A minibinder against a CorA family transporter

The target is a sequence from a CorA family divalent cation transporter of Streptomyces xiaopingdaonensis. Its binding site is a largely hydrophobic strand surface, bordered by loops that offer charged side chains and backbone hydrogen-bonding groups.

Target sequence: MIEECTLYRAEGPAEHPQDAGEALRRARETADAFLWVALHEPTPEEFARATAGFGLHPLAVEDALRAHQRPKLEVYADALFLVLKPVAYEEGEVSTGELMAFVGDSFAVTVEHGARA

Starting binder, a helical protein of 91 residues: MSKKEKKLKMRIEIIFTLIKLLIIQLIKEGDEKEGHKAFQEFIKILRKYGVSEKEIEKYRKEMKKEVKKKFKEYFKDPPKDLDYEEFFKEN

Here is the predicted structure of the unmutated complex.
């Protein structure tokens, strides 16, 4: 599910648009705007809707949806893809999550699996 | 700083943070060579974005400091074989 969709400005208040595709267009057309879309355990359909038009690399998308990847950095022409395995302590228990991040020129998309990053 | 420069700075700070965390994790897992490669990629990315060599040196020093601090806080001793000066050296 979409946990966050925030359009940041270098100066001024952040916005919380309801449509990520429109927000990306605004981020690309606005010199000081940067979009963050955060997804928590998305289905493939939820991911596709949230990132339509972002141009994310298909192999990275497959990794982000499948999860269970090793920590890594992959550099694509238009974006970076990173995998992290954060560890969290909650109520005396240790858990390991997984965070994928796509970073483009006007956006970041994060996909979180399991524990909080 | 212009609006375009502020956007670039936001993007760089996000990338810096993510690559720092990745490097820490790779070192913890014994993948020091992959950690060094990730650092080298960060430097290449900064050059691709047109960041000056003076600013790149500032990012290099800051990342070294933050990684070293993190290991001090979470490990009683740093990894015995890790030479932070050599690890964060450019190739």
């Amino acid at each position: 599910m979409i946990e966050e969709c925030t359009l940041y400005r270098a100066e001024g208040p952040a916005e919380h648009p309801q449509d990520a595709g429109e927000a990306l267009r605004r981020a690309r057309e606005t010199a000081d705007a940067f979009l963050w879309v955060a997804l928590h355990e998305p289905t493939p359909e939820e991911f596709a809707r949230a990132t339509a038009g972002f141009g994310l690399h298909p192999l990275a998308v497959e990794d982000a949806l499948r999860a269970h990847q090793r920590p890594k950095l992959e550099v694509y022409a238009d974006a970076l893809f990173l995998v992290l395995k954060p560890v969290a302590y909650e109520e005396g228990e240790v858990s390991t999550g997984e965070l994928m991040a796509f970073v483009g020129d006007s956006f970041a998309v994060t996909v979180e699996h399991g524990a909080r990053a | 700083m212009s609006k375009k420069e502020k956007k670039l700075k936001m993007r760089i700070e996000i990338i810096f943070t993510l690559i720092k965390l990745l490097i820490i994790q790779l070192i913890k897992e014994g993948d020091e060579k992959e950690g060094h490669k990730a650092f080298q990629e960060f430097i290449k990315i900064l050059r691709k974005y047109g960041v000056s060599e003076k600013e790149i040196e500032k990012y290099r020093k800051e990342m070294k400091k933050e990684v070293k601090k993190k290991f001090k806080e979470y490990f009683k001793d740093p990894p015995k074989d890790l030479d932070y000066e050599e690890f964060f050296k450019e190739n």

All structures and outcomes here are computed predictions, not experimental results. Each round makes replacements in the template, the best binder so far.

Round 1 puts leucine in place of Met10, arginine in place of Ile15 and proline in place of Ile19, yielding a far looser predicted binder. No reliable pose emerges. Ile15 lies against target Leu80 and Val103, where a charge is probably unwelcome, and proline may disrupt the binder's first helix.

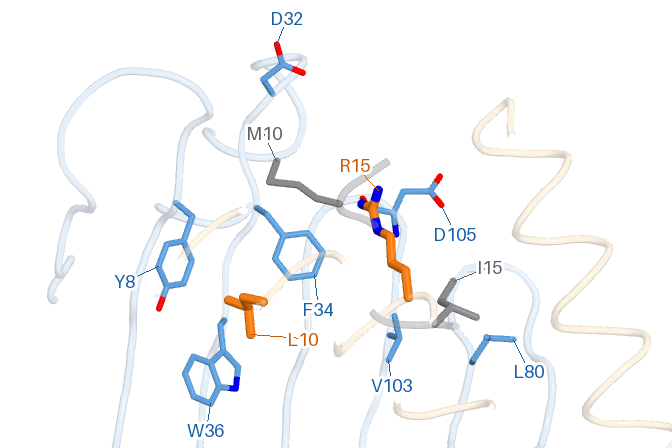
Arginine replacing Ile15 and leucine replacing Met10 near target Phe34, Leu80 and Val103, with old side chains gray, new ones orange and target residues blue. Throughout, dashed lines are the polar contacts of just the one model drawn; the text counts only contacts that most of the models share.

In round 2, arginine for Met10, asparagine for Glu41 and alanine for Lys48 are estimated to diminish binding greatly. Position 10 shifts from target Ala10 to Phe34, Asn41 keeps target Leu73 and adds Val75, and Ala48 loses a marginal contact. These modest changes do not explain the large loss.

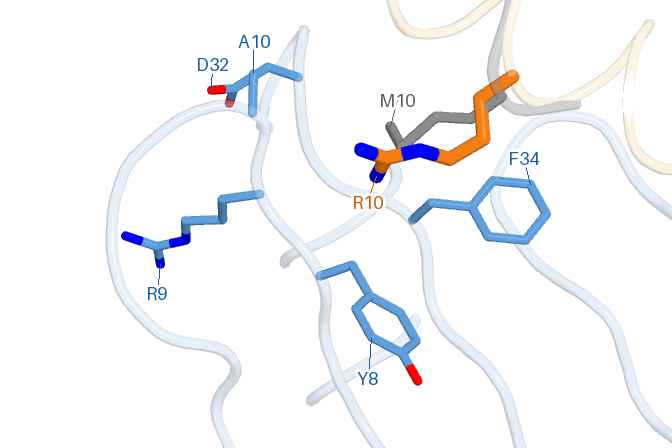
Arginine replacing Met10 near target Arg9, Ala10 and Phe34.

After round 3 substitutes alanine for Lys3, isoleucine for Lys7 and proline for Leu22, the modelled binder holds on far more loosely than the template. Lys7 hydrogen-bonds to target Ser106 and the backbone of Ala27, Thr30 and Ala33, which isoleucine cannot do. Pro22 gives up target Pro71, Lys72 and Leu73 and may bend the helix.

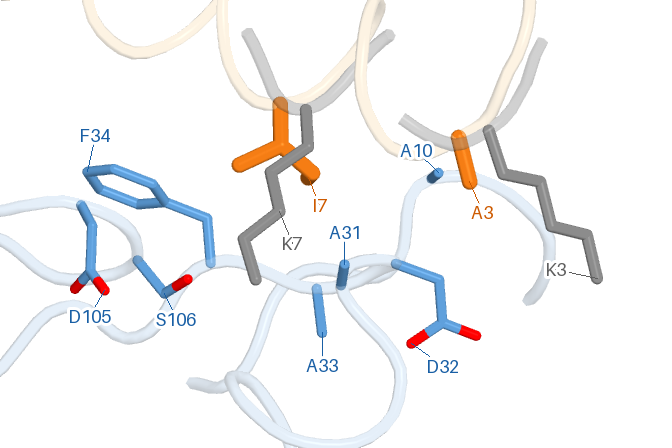
Isoleucine replacing Lys7 and alanine replacing Lys3 near target Asp32, Ala33 and Ser106.

Given arginine for Lys3, serine for Lys7 and lysine for Ile19, the round 4 variant is expected to fall far short of the template. Its placement is uncertain. Serine is probably too short for the Lys7 hydrogen bonds, and Lys19 would bring charge near target Leu73 and Leu82.

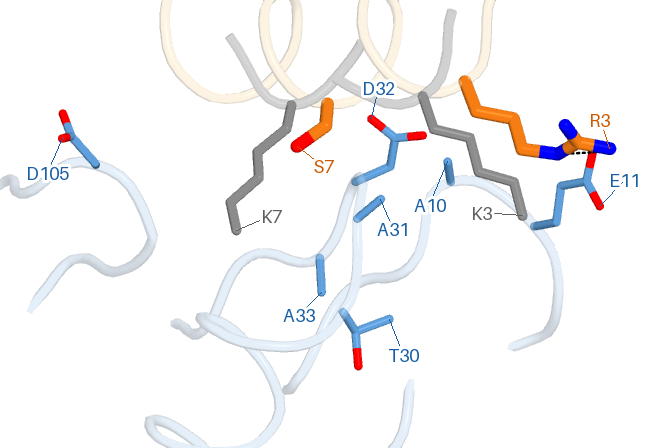
Serine replacing Lys7 and arginine replacing Lys3 near target Thr30 and Asp32.

In round 5, with arginine for Lys7, valine for Leu18, asparagine for Leu26 and lysine for Glu29, predicted binding is much looser. No dependable pose shows why. The replacements put at risk the Lys7 bonds, the packing of Leu18 against target Leu82 and Ala101, and contacts with target Pro71.

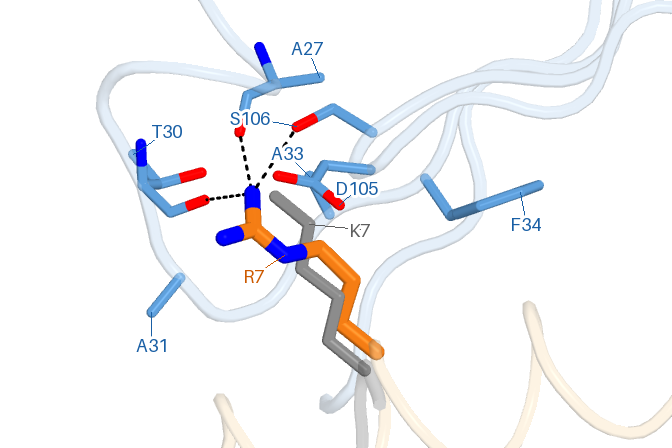
Arginine replacing Lys7 near target Ala27, Thr30 and Ser106.

Round 6, with glutamine for Lys4, histidine for Lys6 and phenylalanine for Lys7, destabilizes the modelled complex. His6 lacks the salt bridge to target Glu11. Phe7 reaches target Tyr8, Arg9 and Phe34, but this packing apparently cannot make up for the missing polar bonds.

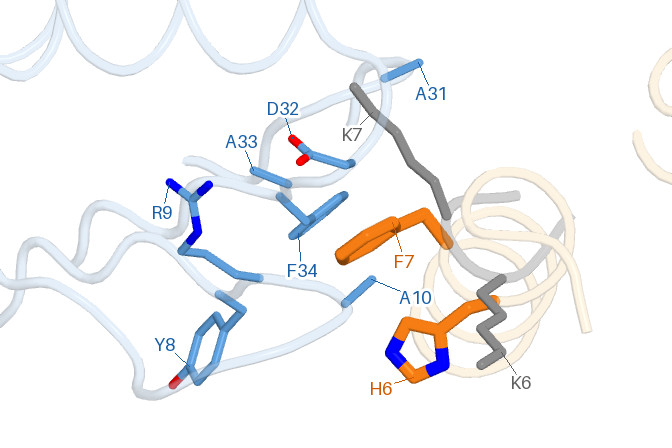
Phenylalanine replacing Lys7 and histidine replacing Lys6 near target Tyr8, Ala10 and Phe34.

Serine for Lys3, lysine for Arg11 and isoleucine for Leu26, applied in round 7, yield a looser predicted binder. Lys11 gains a salt bridge to target Asp105, but Ile26 only grazes target Pro71, and binder Ile14 and Leu18 lose target Val103 and Ala101, respectively. The lost packing may outweigh the new charge pair.

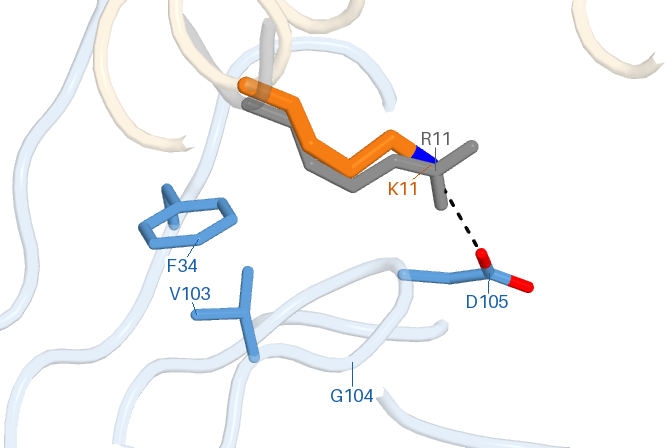
Lysine replacing Arg11 near target Phe34 and Asp105.

In round 8, arginine for Lys3, serine for Lys7 and phenylalanine for Leu18 are estimated to diminish binding. Arg3 forms a salt bridge with target Asp32, and Phe18 adds target Leu84 and Val103. Ser7, however, merely rests against target Asp32, suggesting that the lost lysine hydrogen bonds matter more than these gains.

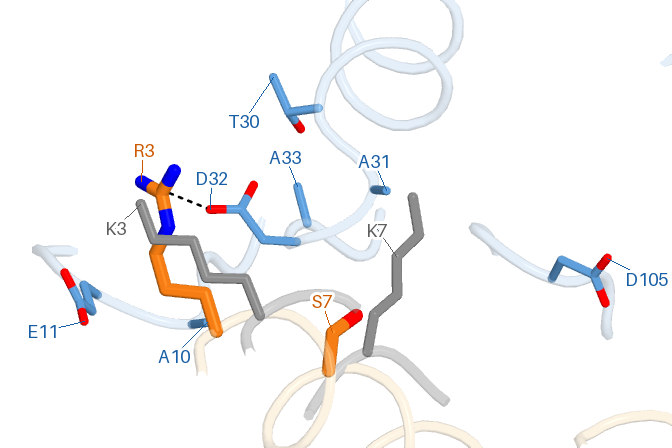
Serine replacing Lys7 and arginine replacing Lys3 near target Glu11, Asp32 and Ala33.

After round 9 introduces asparagine for both Lys3 and Arg11, tyrosine for Lys4 and isoleucine for Leu21, the modelled binder holds on more loosely than the template. Asn11 bonds to the backbone of target Gly104 and Asp105 but leaves Phe34, which the longer arginine covers. Other packing on target Ala101 and Pro71 also thins, so the cause may be shared.

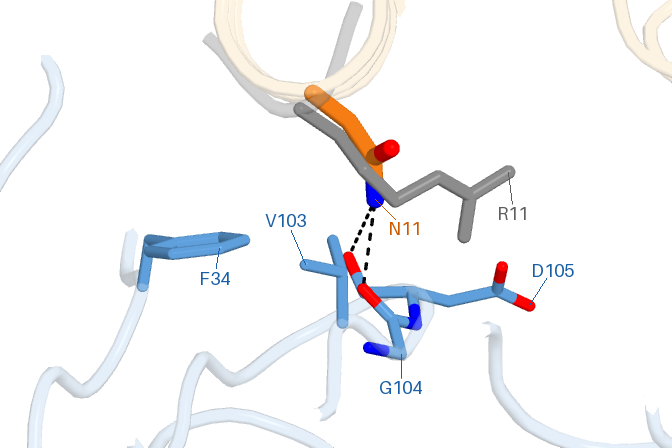
Asparagine replacing Arg11 near target Phe34, Gly104 and Asp105.

Given glutamate for Lys3, phenylalanine for Lys7, lysine for Leu18 and alanine for Leu21, the round 10 variant is expected to bind far less well than the template. The Lys7 hydrogen bonds vanish, as does the Lys6 salt bridge. Lys18 only skims target Leu82, Leu84 and Leu99, a patch probably ill suited to its charge.

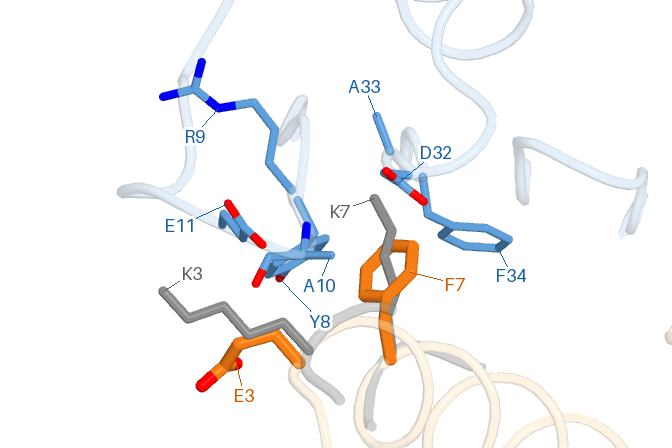
Phenylalanine replacing Lys7 and glutamate replacing Lys3 near target Glu11 and Phe34, with the old binder overlaid on the new pose.

In round 11, with isoleucine for Leu22, aspartate for Glu29 and glutamine for Ala38, predicted binding is much looser. Ile22 trades target Leu73 and Leu84 for Leu82 and Val83, and the shorter Asp29 loses target Pro71. Gln38 bonds to the backbone of target Leu73, apparently without offsetting the altered fit.

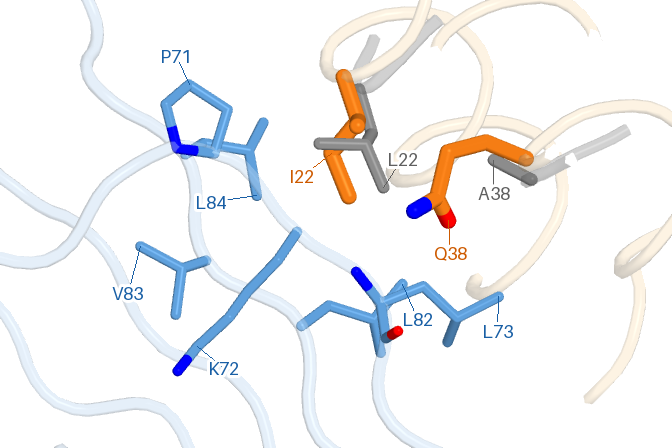
Isoleucine replacing Leu22 and glutamine replacing Ala38 near target Pro71, Leu73 and Leu82.

Round 12, with valine in place of both Ile19 and Ala38 and asparagine in place of Gln25, stabilizes the modelled complex. Val38 rests against target Leu73, which alanine scarcely reaches, while Val19 stays peripheral. Asn25 keeps the backbone hydrogen bond to target Lys85 with a shorter, less flexible side chain. Fuller packing and reduced flexibility may both help, though neither is tested alone. This variant becomes the template.

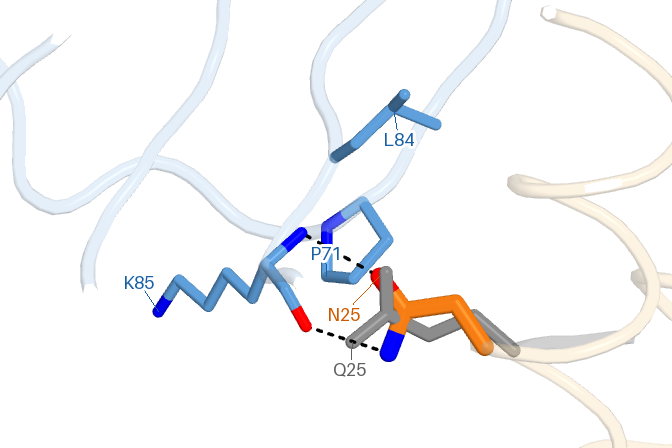
Asparagine replacing Gln25 near target Pro71, Leu84 and Lys85.

Glutamate for Lys6, asparagine for Leu21, histidine for Tyr74 and aspartate for Glu85, applied in round 13, yield a tighter predicted binder. Asn21 retains leucine's contact with target Leu84 and adds hydrogen bonds to the backbone of target Lys85 and Val87, while binder Glu29 gains a salt bridge to that lysine. These gains plausibly outweigh the salt bridge lost at position 6. His74 hardly meets the target, and Asp85 makes no lasting contact. All four replacements pass into the template.

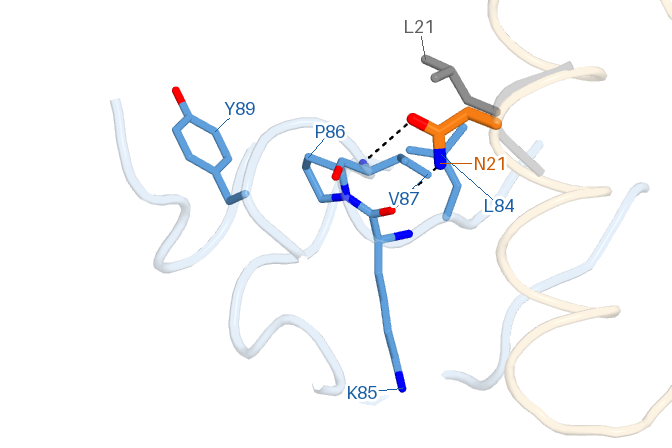
Asparagine replacing Leu21 near target Leu84, Lys85 and Val87.

In round 14, leucine for Ile15, tyrosine for Leu18 and serine for Asn25 are estimated to diminish binding sharply. Leu15 exchanges target Val103 for Leu82, and the bulkier Tyr18 moves off target Leu82 toward Leu99 and Thr110. Positions 25 and 21 both lose their hydrogen bonds to the target backbone, a likely part of the cost.

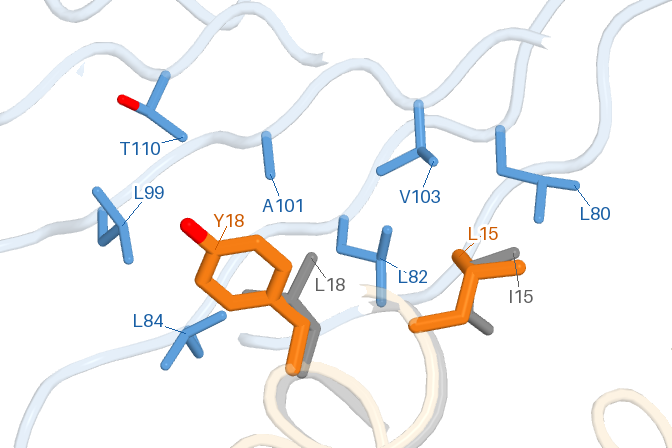
Tyrosine replacing Leu18 and leucine replacing Ile15 near target Leu80, Leu82 and Leu99.

After round 15 substitutes valine for Glu6, arginine for Lys7, leucine for Asn25 and proline for Glu29, the modelled binder holds on far more loosely than the template. Arg7 keeps the backbone bonds and pairs with target Asp105, though it loses the bond to target Ser106. The greater damage probably lies at target Lys85, which loses its polar bonds to binder positions 21, 25 and 29.

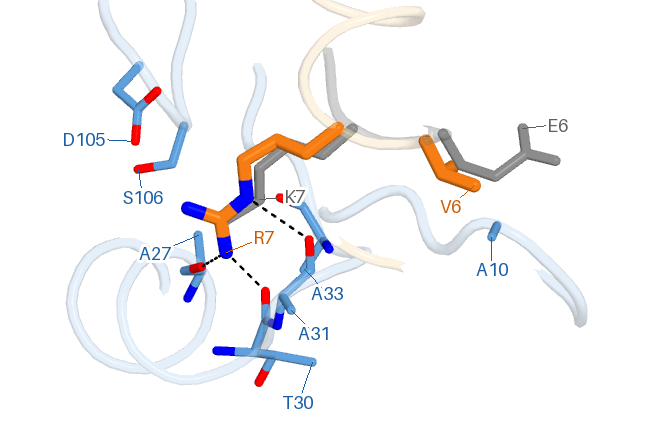
Arginine replacing Lys7 and valine replacing Glu6 near target Ala10, Thr30 and Asp105.

Given aspartate for Glu66, arginine for Lys68 and isoleucine for Lys70, the round 16 variant is expected roughly to equal the template. Positions 66 and 68 make no stable target contact, and position 70 simply trades target Val87 for Tyr89, suggesting a peripheral role. The template is retained.

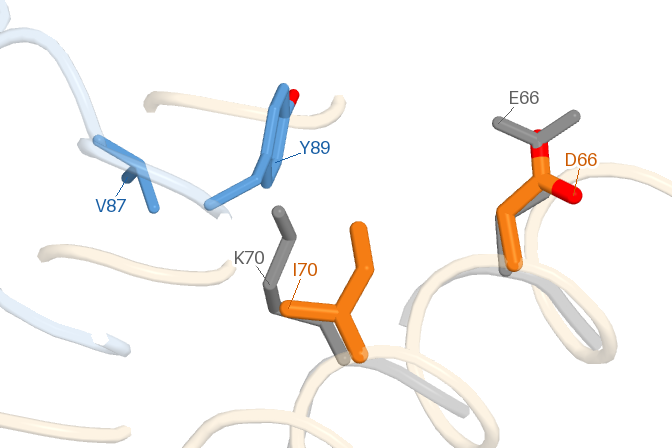
Isoleucine replacing Lys70 and aspartate replacing Glu66, with target Val87 and Tyr89.

The best design is that of round 13, which is predicted to bind more tightly than the starting binder. It carries Glu6, Val19, Asn21, Asn25, Val38, His74 and Asp85.

Its sequence: MSKKEEKLKMRIEIIFTLVKNLIINLIKEGDEKEGHKVFQEFIKILRKYGVSEKEIEKYRKEMKKEVKKKFKEHFKDPPKDLDYDEFFKEN

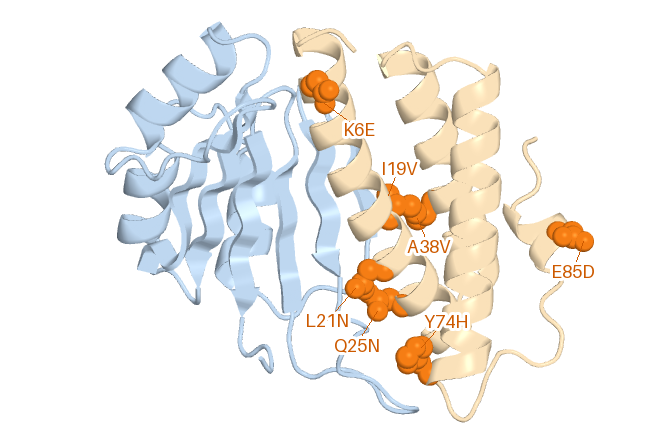
The final complex, with the target pale blue, the binder pale orange and side chains that differ from the start as orange spheres.

Because replacements always come in groups, preferences at single positions are inferences. The predictions favor a first helix with a hydrophobic middle and polar anchors at both ends. At one end, binder Lys7 bonds to the target backbone, while Met10 and Arg11 cover target Phe34. In the middle, aliphatic Ile14, Ile15, Leu18 and Leu22 lie across the target strands, supported by Val38, Glu41 and Ile45 from the second helix. At the other end, short amides at 21 and 25 bond to the backbone around target Lys85, and Glu29 pairs with its charge.

The predictions disfavor proline in the first helix, positive charge at 15, 18 or 19, and side chains at 7 or 25 that cannot keep the backbone hydrogen bonds, even when new contacts appear elsewhere.